# Replacements in a nanobody against an N-acetyltransferase domain

The target is an N-acetyltransferase domain-containing protein, possibly represented here by a single domain. Its site combines acidic loops, a partly hydrophobic helical surface, and strands bearing charged and aromatic side chains.

Target sequence: MNIRQVDEAIRLIPYYRNDAVSLAWYQDIEICRQVDNQEEPYDLDQLHRMYDYLCAHGQCYYIEYQGSLVGDVSLCEDGEVAIVIGKNYQNQGIGRRCIQAMIQLATEQALPAVKARIYRFNHRSRHLFESLGFIKIAEEWYQLDLPS

Starting nanobody sequence: EVQLVESGGGVVQPGRSLRLSCAASGFSVRHYAMHWVRQAPGKGLEWIGNINRFLFTKYNPSLKSLVTISRDDSTNTLYLQMNSLRAEDTAIYYCARNGGGIFSSSSDLGYLDSWGKGTLVTVSS

All structures and binding effects described here are computed rather than measured. Numbering is sequential along each chain and follows no antibody scheme. Residues belong to the nanobody unless marked as the target's. Each design derives from the parent, the best design so far.

## R to N at position 30, S to Y at position 104

In CDR1, R30 forms a salt bridge with target D78 and a hydrogen bond to target Y53. In CDR3, S104 grazes target E39. The variant looks like a worse predicted binder than the parent. It cannot be placed reliably, and although losing the salt bridge is a plausible cause, either replacement could be responsible.

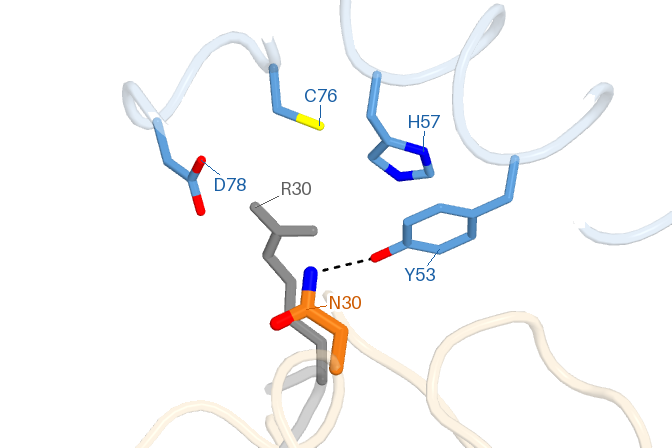
R to N at position 30 (old side chain gray, new orange), with target Y53, H57, C76 and D78 (blue). Throughout, dashed lines are the polar contacts of just the one model drawn; a bond that most other predictions lack is treated as absent in the text.

## S to K at position 104

S104 makes only marginal contact with target E39. Predicted binding is essentially unchanged relative to the parent, which is retained. K104 forms a salt bridge with that glutamate while I102 leaves target F121, so gain and loss may cancel.

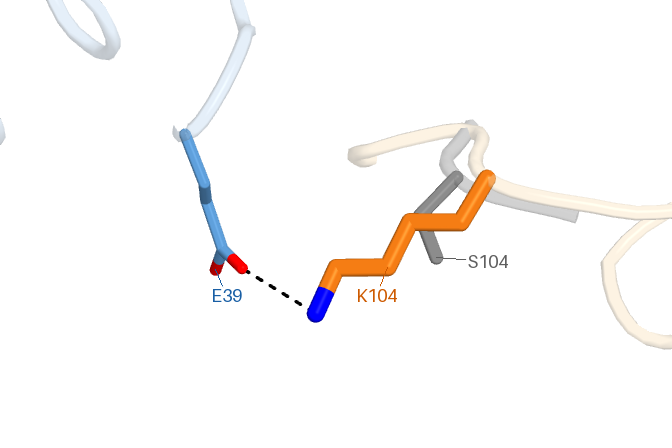
S to K at position 104, with target E39.

## Y to R at position 32

Y32 rests against target R117 and hydrogen-bonds to target W141. The predicted effect on binding is a reduction. No dependable complex emerges, but replacing an aromatic ring with a positive charge beside an arginine probably causes repulsion.

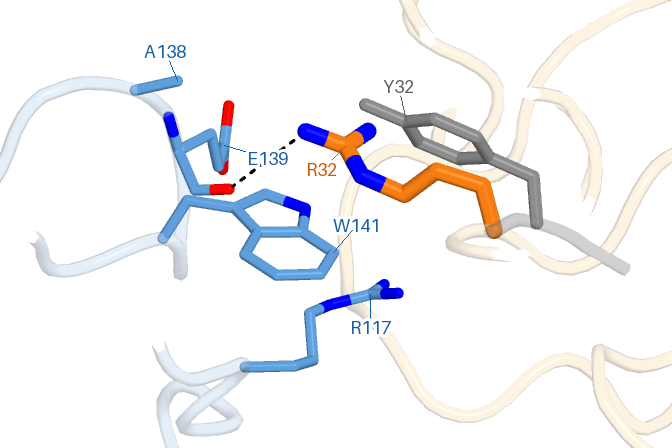
Y to R at position 32, with target R117 and W141.

## H to Y at position 31, F to Y at position 56

H31 hydrogen-bonds to target D78, makes a backbone hydrogen bond with target R117 and lies against target W141. In CDR2, F56 touches target Y42 and Q46. This design looks like a better binder in the model and becomes the parent.

Y31 keeps the histidine's partners and adds a hydrogen bond to target K115 and packing with target E80. Y56 hydrogen-bonds to target D43 and lies along target D45, Q46 and R49, while K58 gains a salt bridge with target E40. Both tyrosines seem to combine ring packing with longer polar reach, though neither is isolated here.

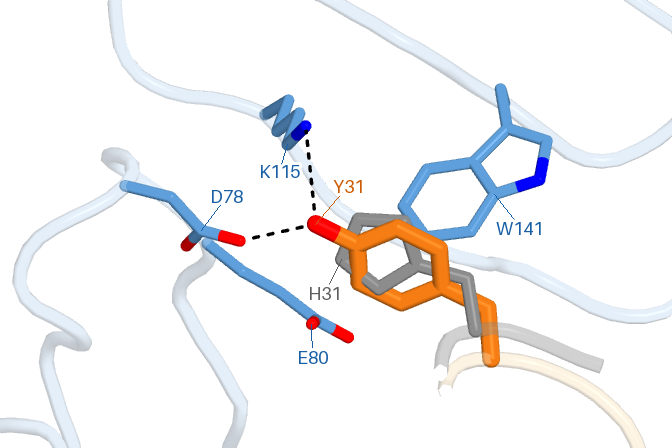
H to Y at position 31, with target D78, E80, K115 and W141.

## Y to H at position 31, G to E at position 99, S to Y at position 104

Y31 holds the contacts just described, G99 skims target R117 and E140, and S104 skims target E39. Computed binding is weakened relative to the parent. With no reliable structure the cause is uncertain, although E99 would bring negative charge near target E140.

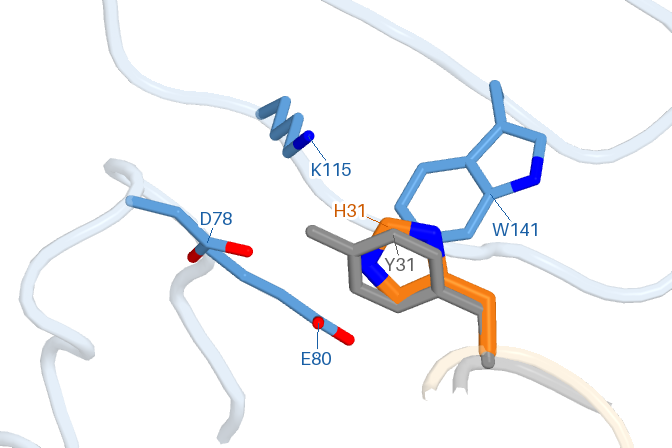
Y to H at position 31, with target D78, E80, K115 and W141.

## G to Y at position 99

G99 only brushes target R117 and E140. Judged against the parent, the expected effect is a reduction in binding. The complex is poorly defined; perhaps this version of CDR3 cannot accommodate a bulky ring.

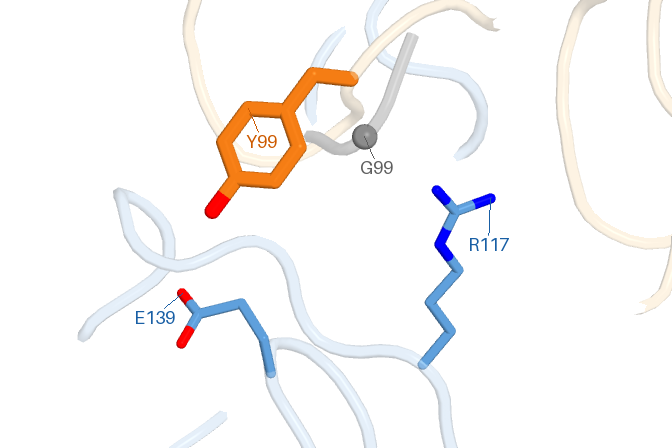
G to Y at position 99, with target R117 and E139.

## R to K at position 30

R30 pairs with target D78. The variant looks like neither a better nor a worse predicted binder, and arginine stays. K30 scarcely reaches target Y53 and D78, but the retained charge and new Y31 packing against target D78 may compensate.

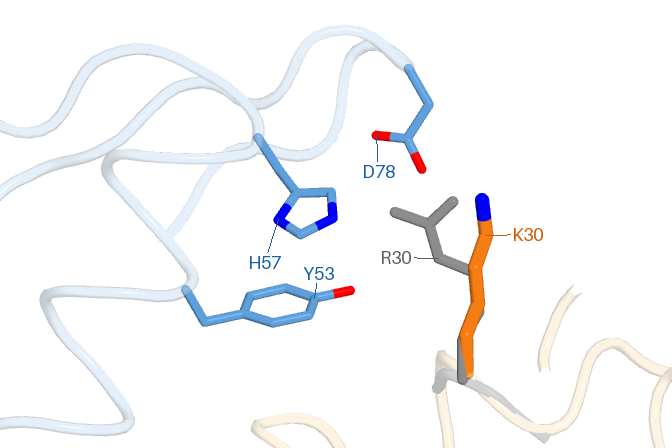
R to K at position 30, with target Y53, H57 and D78.

## Y to H at position 31, Y to F at position 56, F to Y at position 103

Y31 hydrogen-bonds to target D78 and K115, Y56 does so to target D43, and F103 rests on target Q38. Modelled binding is about unchanged, so the parent stands. The bonds to target K115 and D43 vanish, most ring packing at 31 and 56 survives, and Y103 grazes target N37. Those bonds may therefore be dispensable, unless Y103 offsets their loss.

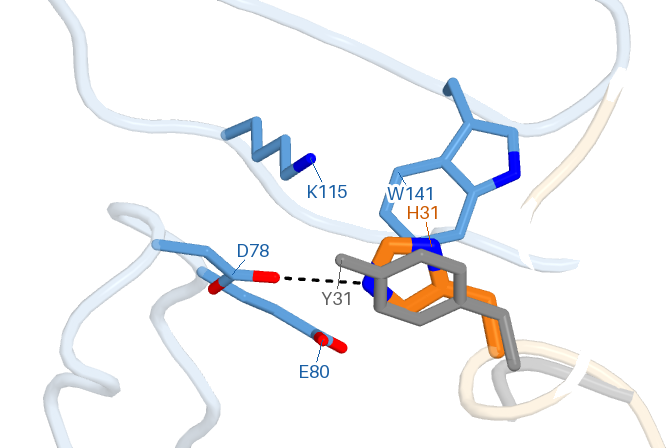
Y to H at position 31, with target D78, E80, K115 and W141.

## F to Y at position 54, G to Y at position 99, I to G at position 102

F54 sits against target M50, Y53 and L54, G99 skims target R117 and E140, and I102 contacts target R33, E39 and F121. The predicted effect on binding is an improvement, and all three replacements carry forward.

Y54 stays on target M50 and Y53, Y99 meets target R120 and E140, and G102 lightly touches target N37 and Q38. Since Y99 alone is unfavorable, context matters. G102 may free the loop to accommodate the ring, but the contributions cannot be separated.

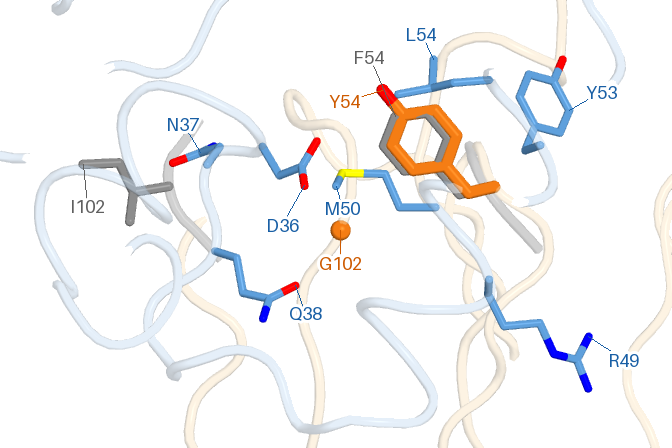
F to Y at position 54 and I to G at position 102, with target N37, Q38, M50, Y53 and L54.

## F to G at position 103

F103 now leans on target E39. The variant looks like a better predicted binder and becomes the parent. G103 hardly contacts target Q38, yet Y99 gains a backbone hydrogen bond with target N37 and packing with target Y119, and Y54 reaches target R49. Removing the ring probably lets other residues settle closer.

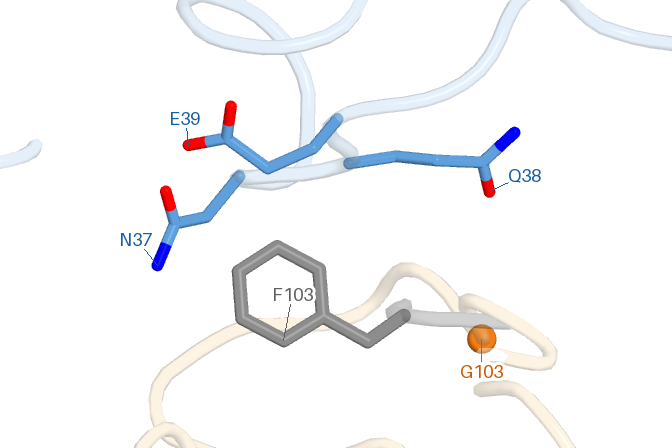
F to G at position 103, with target N37, Q38 and E39.

## N to Q at position 98, Y to D at position 111

N98 has no persistent target partner, and Y111 grazes target E39. Predicted binding is weakened relative to the parent. Q98 brushes target N37, D111 makes no lasting contact, and Y54 and Y99 lose interactions, suggesting that one or both replacements shift the loops.

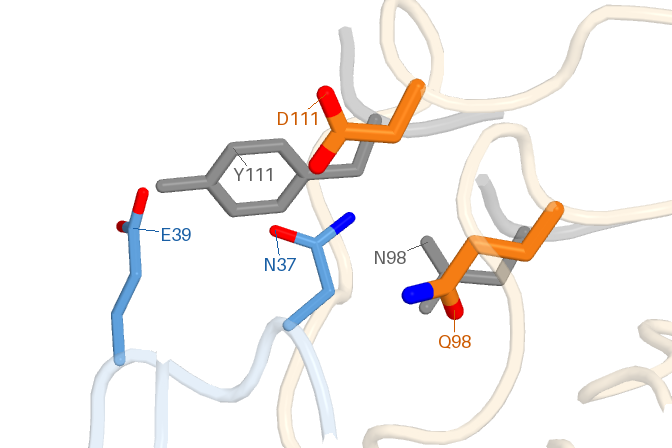
N to Q at position 98 and Y to D at position 111, with target N37 and E39.

## R to K at position 30

R30 still pairs with target D78. The computed effect on binding is neutral, and the parent is kept. Here K30 preserves the salt bridge, which suggests that either basic side chain serves.

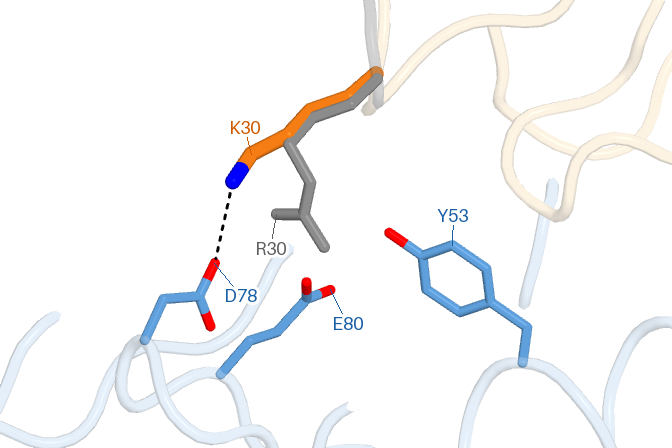
R to K at position 30, with target Y53, D78 and E80.

## N to Q at position 98, L to F at position 109

Neither N98 nor L109 consistently touches the target. This design looks like a worse binder than the parent in the model. Q98 grazes target N37 and F109 finds no stable partner, so the contacts leave the decline unexplained.

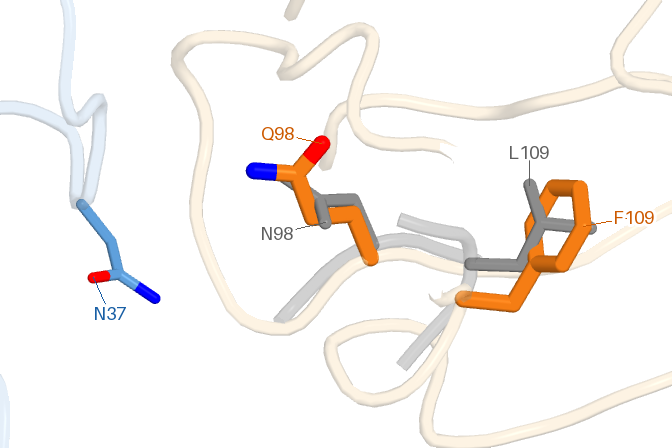
N to Q at position 98 and L to F at position 109, with target N37.

## R to F at position 30, Y to E at position 32, S to D at position 105

R30 pairs with target D78, Y32 lies against target R117, and S105 hydrogen-bonds to target E40 through backbone and side chain. Expected binding is greatly weakened, and no trustworthy arrangement is found. Losing a salt bridge and ring packing while placing an acid beside target E40 could all contribute.

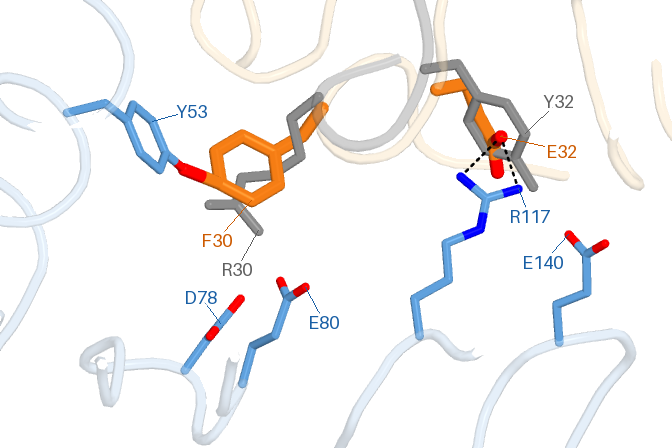
R to F at position 30 and Y to E at position 32, with target Y53, D78 and R117.

## N to Q at position 98

N98 lacks a stable target contact. The predicted effect on binding is a reduction. Q98 also lacks one, but Y54 loses target R49 and Y56 loses target D43 and Q46, despite new bonds from R30, Y32 and G101. The longer side chain may reshape CDR3 and thereby unseat CDR2.

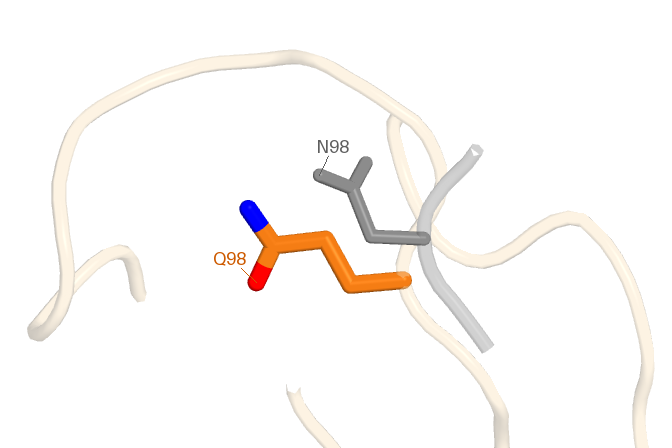
N to Q at position 98, with no target residue near enough to draw.

## Y to K at position 99

Y99 lies against target Y119, R120 and E140, hydrogen-bonds to the latter two, and makes a backbone hydrogen bond with target N37. The variant looks like a better predicted binder and becomes the parent. K99 only skims target N37, R117, Y119 and E140, while L55 gains packing with target Y53. These contacts hardly explain the gain, though a flexible cation may suit the acidic surroundings.

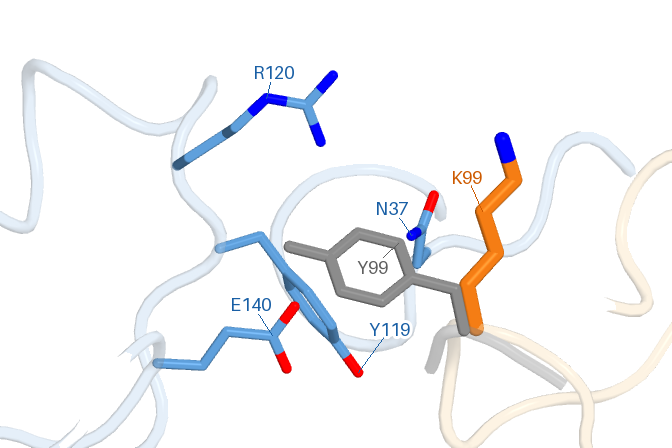
Y to K at position 99, with target N37, Y119, R120 and E140.

## N to I at position 98

N98 again has no lasting target partner. Modelled binding is greatly weakened relative to the parent. I98 has none either, but G101 and S105 lose hydrogen bonds to target Y119 and E40, respectively, and L55 leaves target Y53. A branched hydrophobic residue probably disturbs a loop shape that asparagine supports.

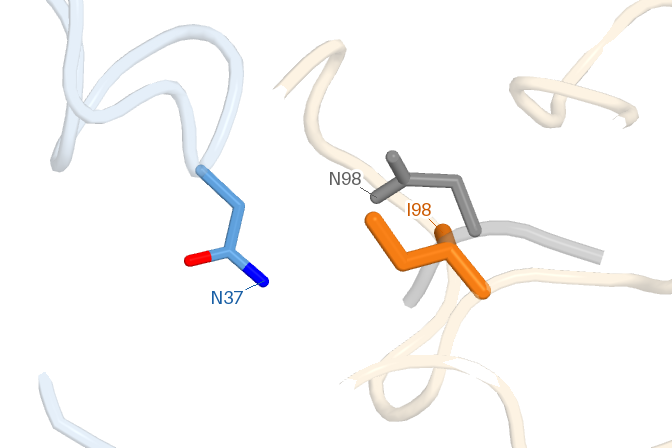
N to I at position 98, with target N37.

## What the target wants from a binder

The best design is the one that introduces K99, also carrying Y31, Y54, Y56, G102 and G103. It is predicted to bind far better than the start, with a confidently modelled interface.

Final sequence: EVQLVESGGGVVQPGRSLRLSCAASGFSVRYYAMHWVRQAPGKGLEWIGNINRYLYTKYNPSLKSLVTISRDDSTNTLYLQMNSLRAEDTAIYYCARNKGGGGSSSSDLGYLDSWGKGTLVTVSS

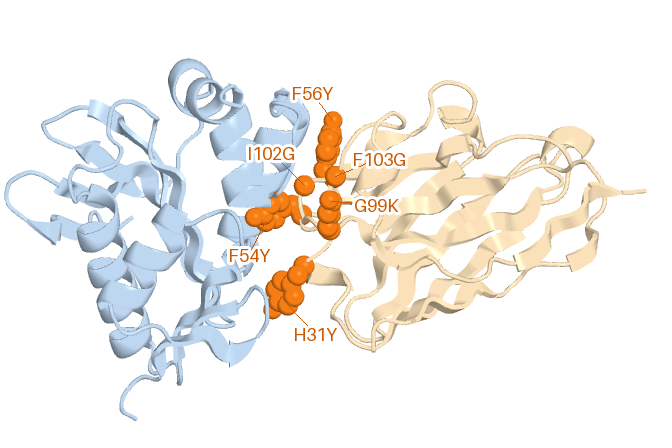
The final complex, with the target pale blue, the nanobody pale orange and side chains differing from the start as orange spheres.

In CDR1, the predictions favor a basic residue at 30 for target D78, tyrosine at 31 for target D78, K115 and W141 (histidine may suffice), and tyrosine at 32 against target R117. In CDR2, they favor aromatic rings at 54 and 56 along the target helix spanning D45 to L54. R53, never varied, pairs with target E80.

In CDR3, they favor asparagine at 98, lysine at 99 and a glycine-rich stretch through 103, where the G101 and G102 backbones bond to the backbone of target D36. S105 and Y111 supply hydrogen bonds to target E40 and E39, respectively.

The predictions argue against a charge at 32, glutamine or isoleucine at 98, and phenylalanine at 103. New acidic residues in CDR3 also appear unfavorable, although they are tested only alongside other replacements.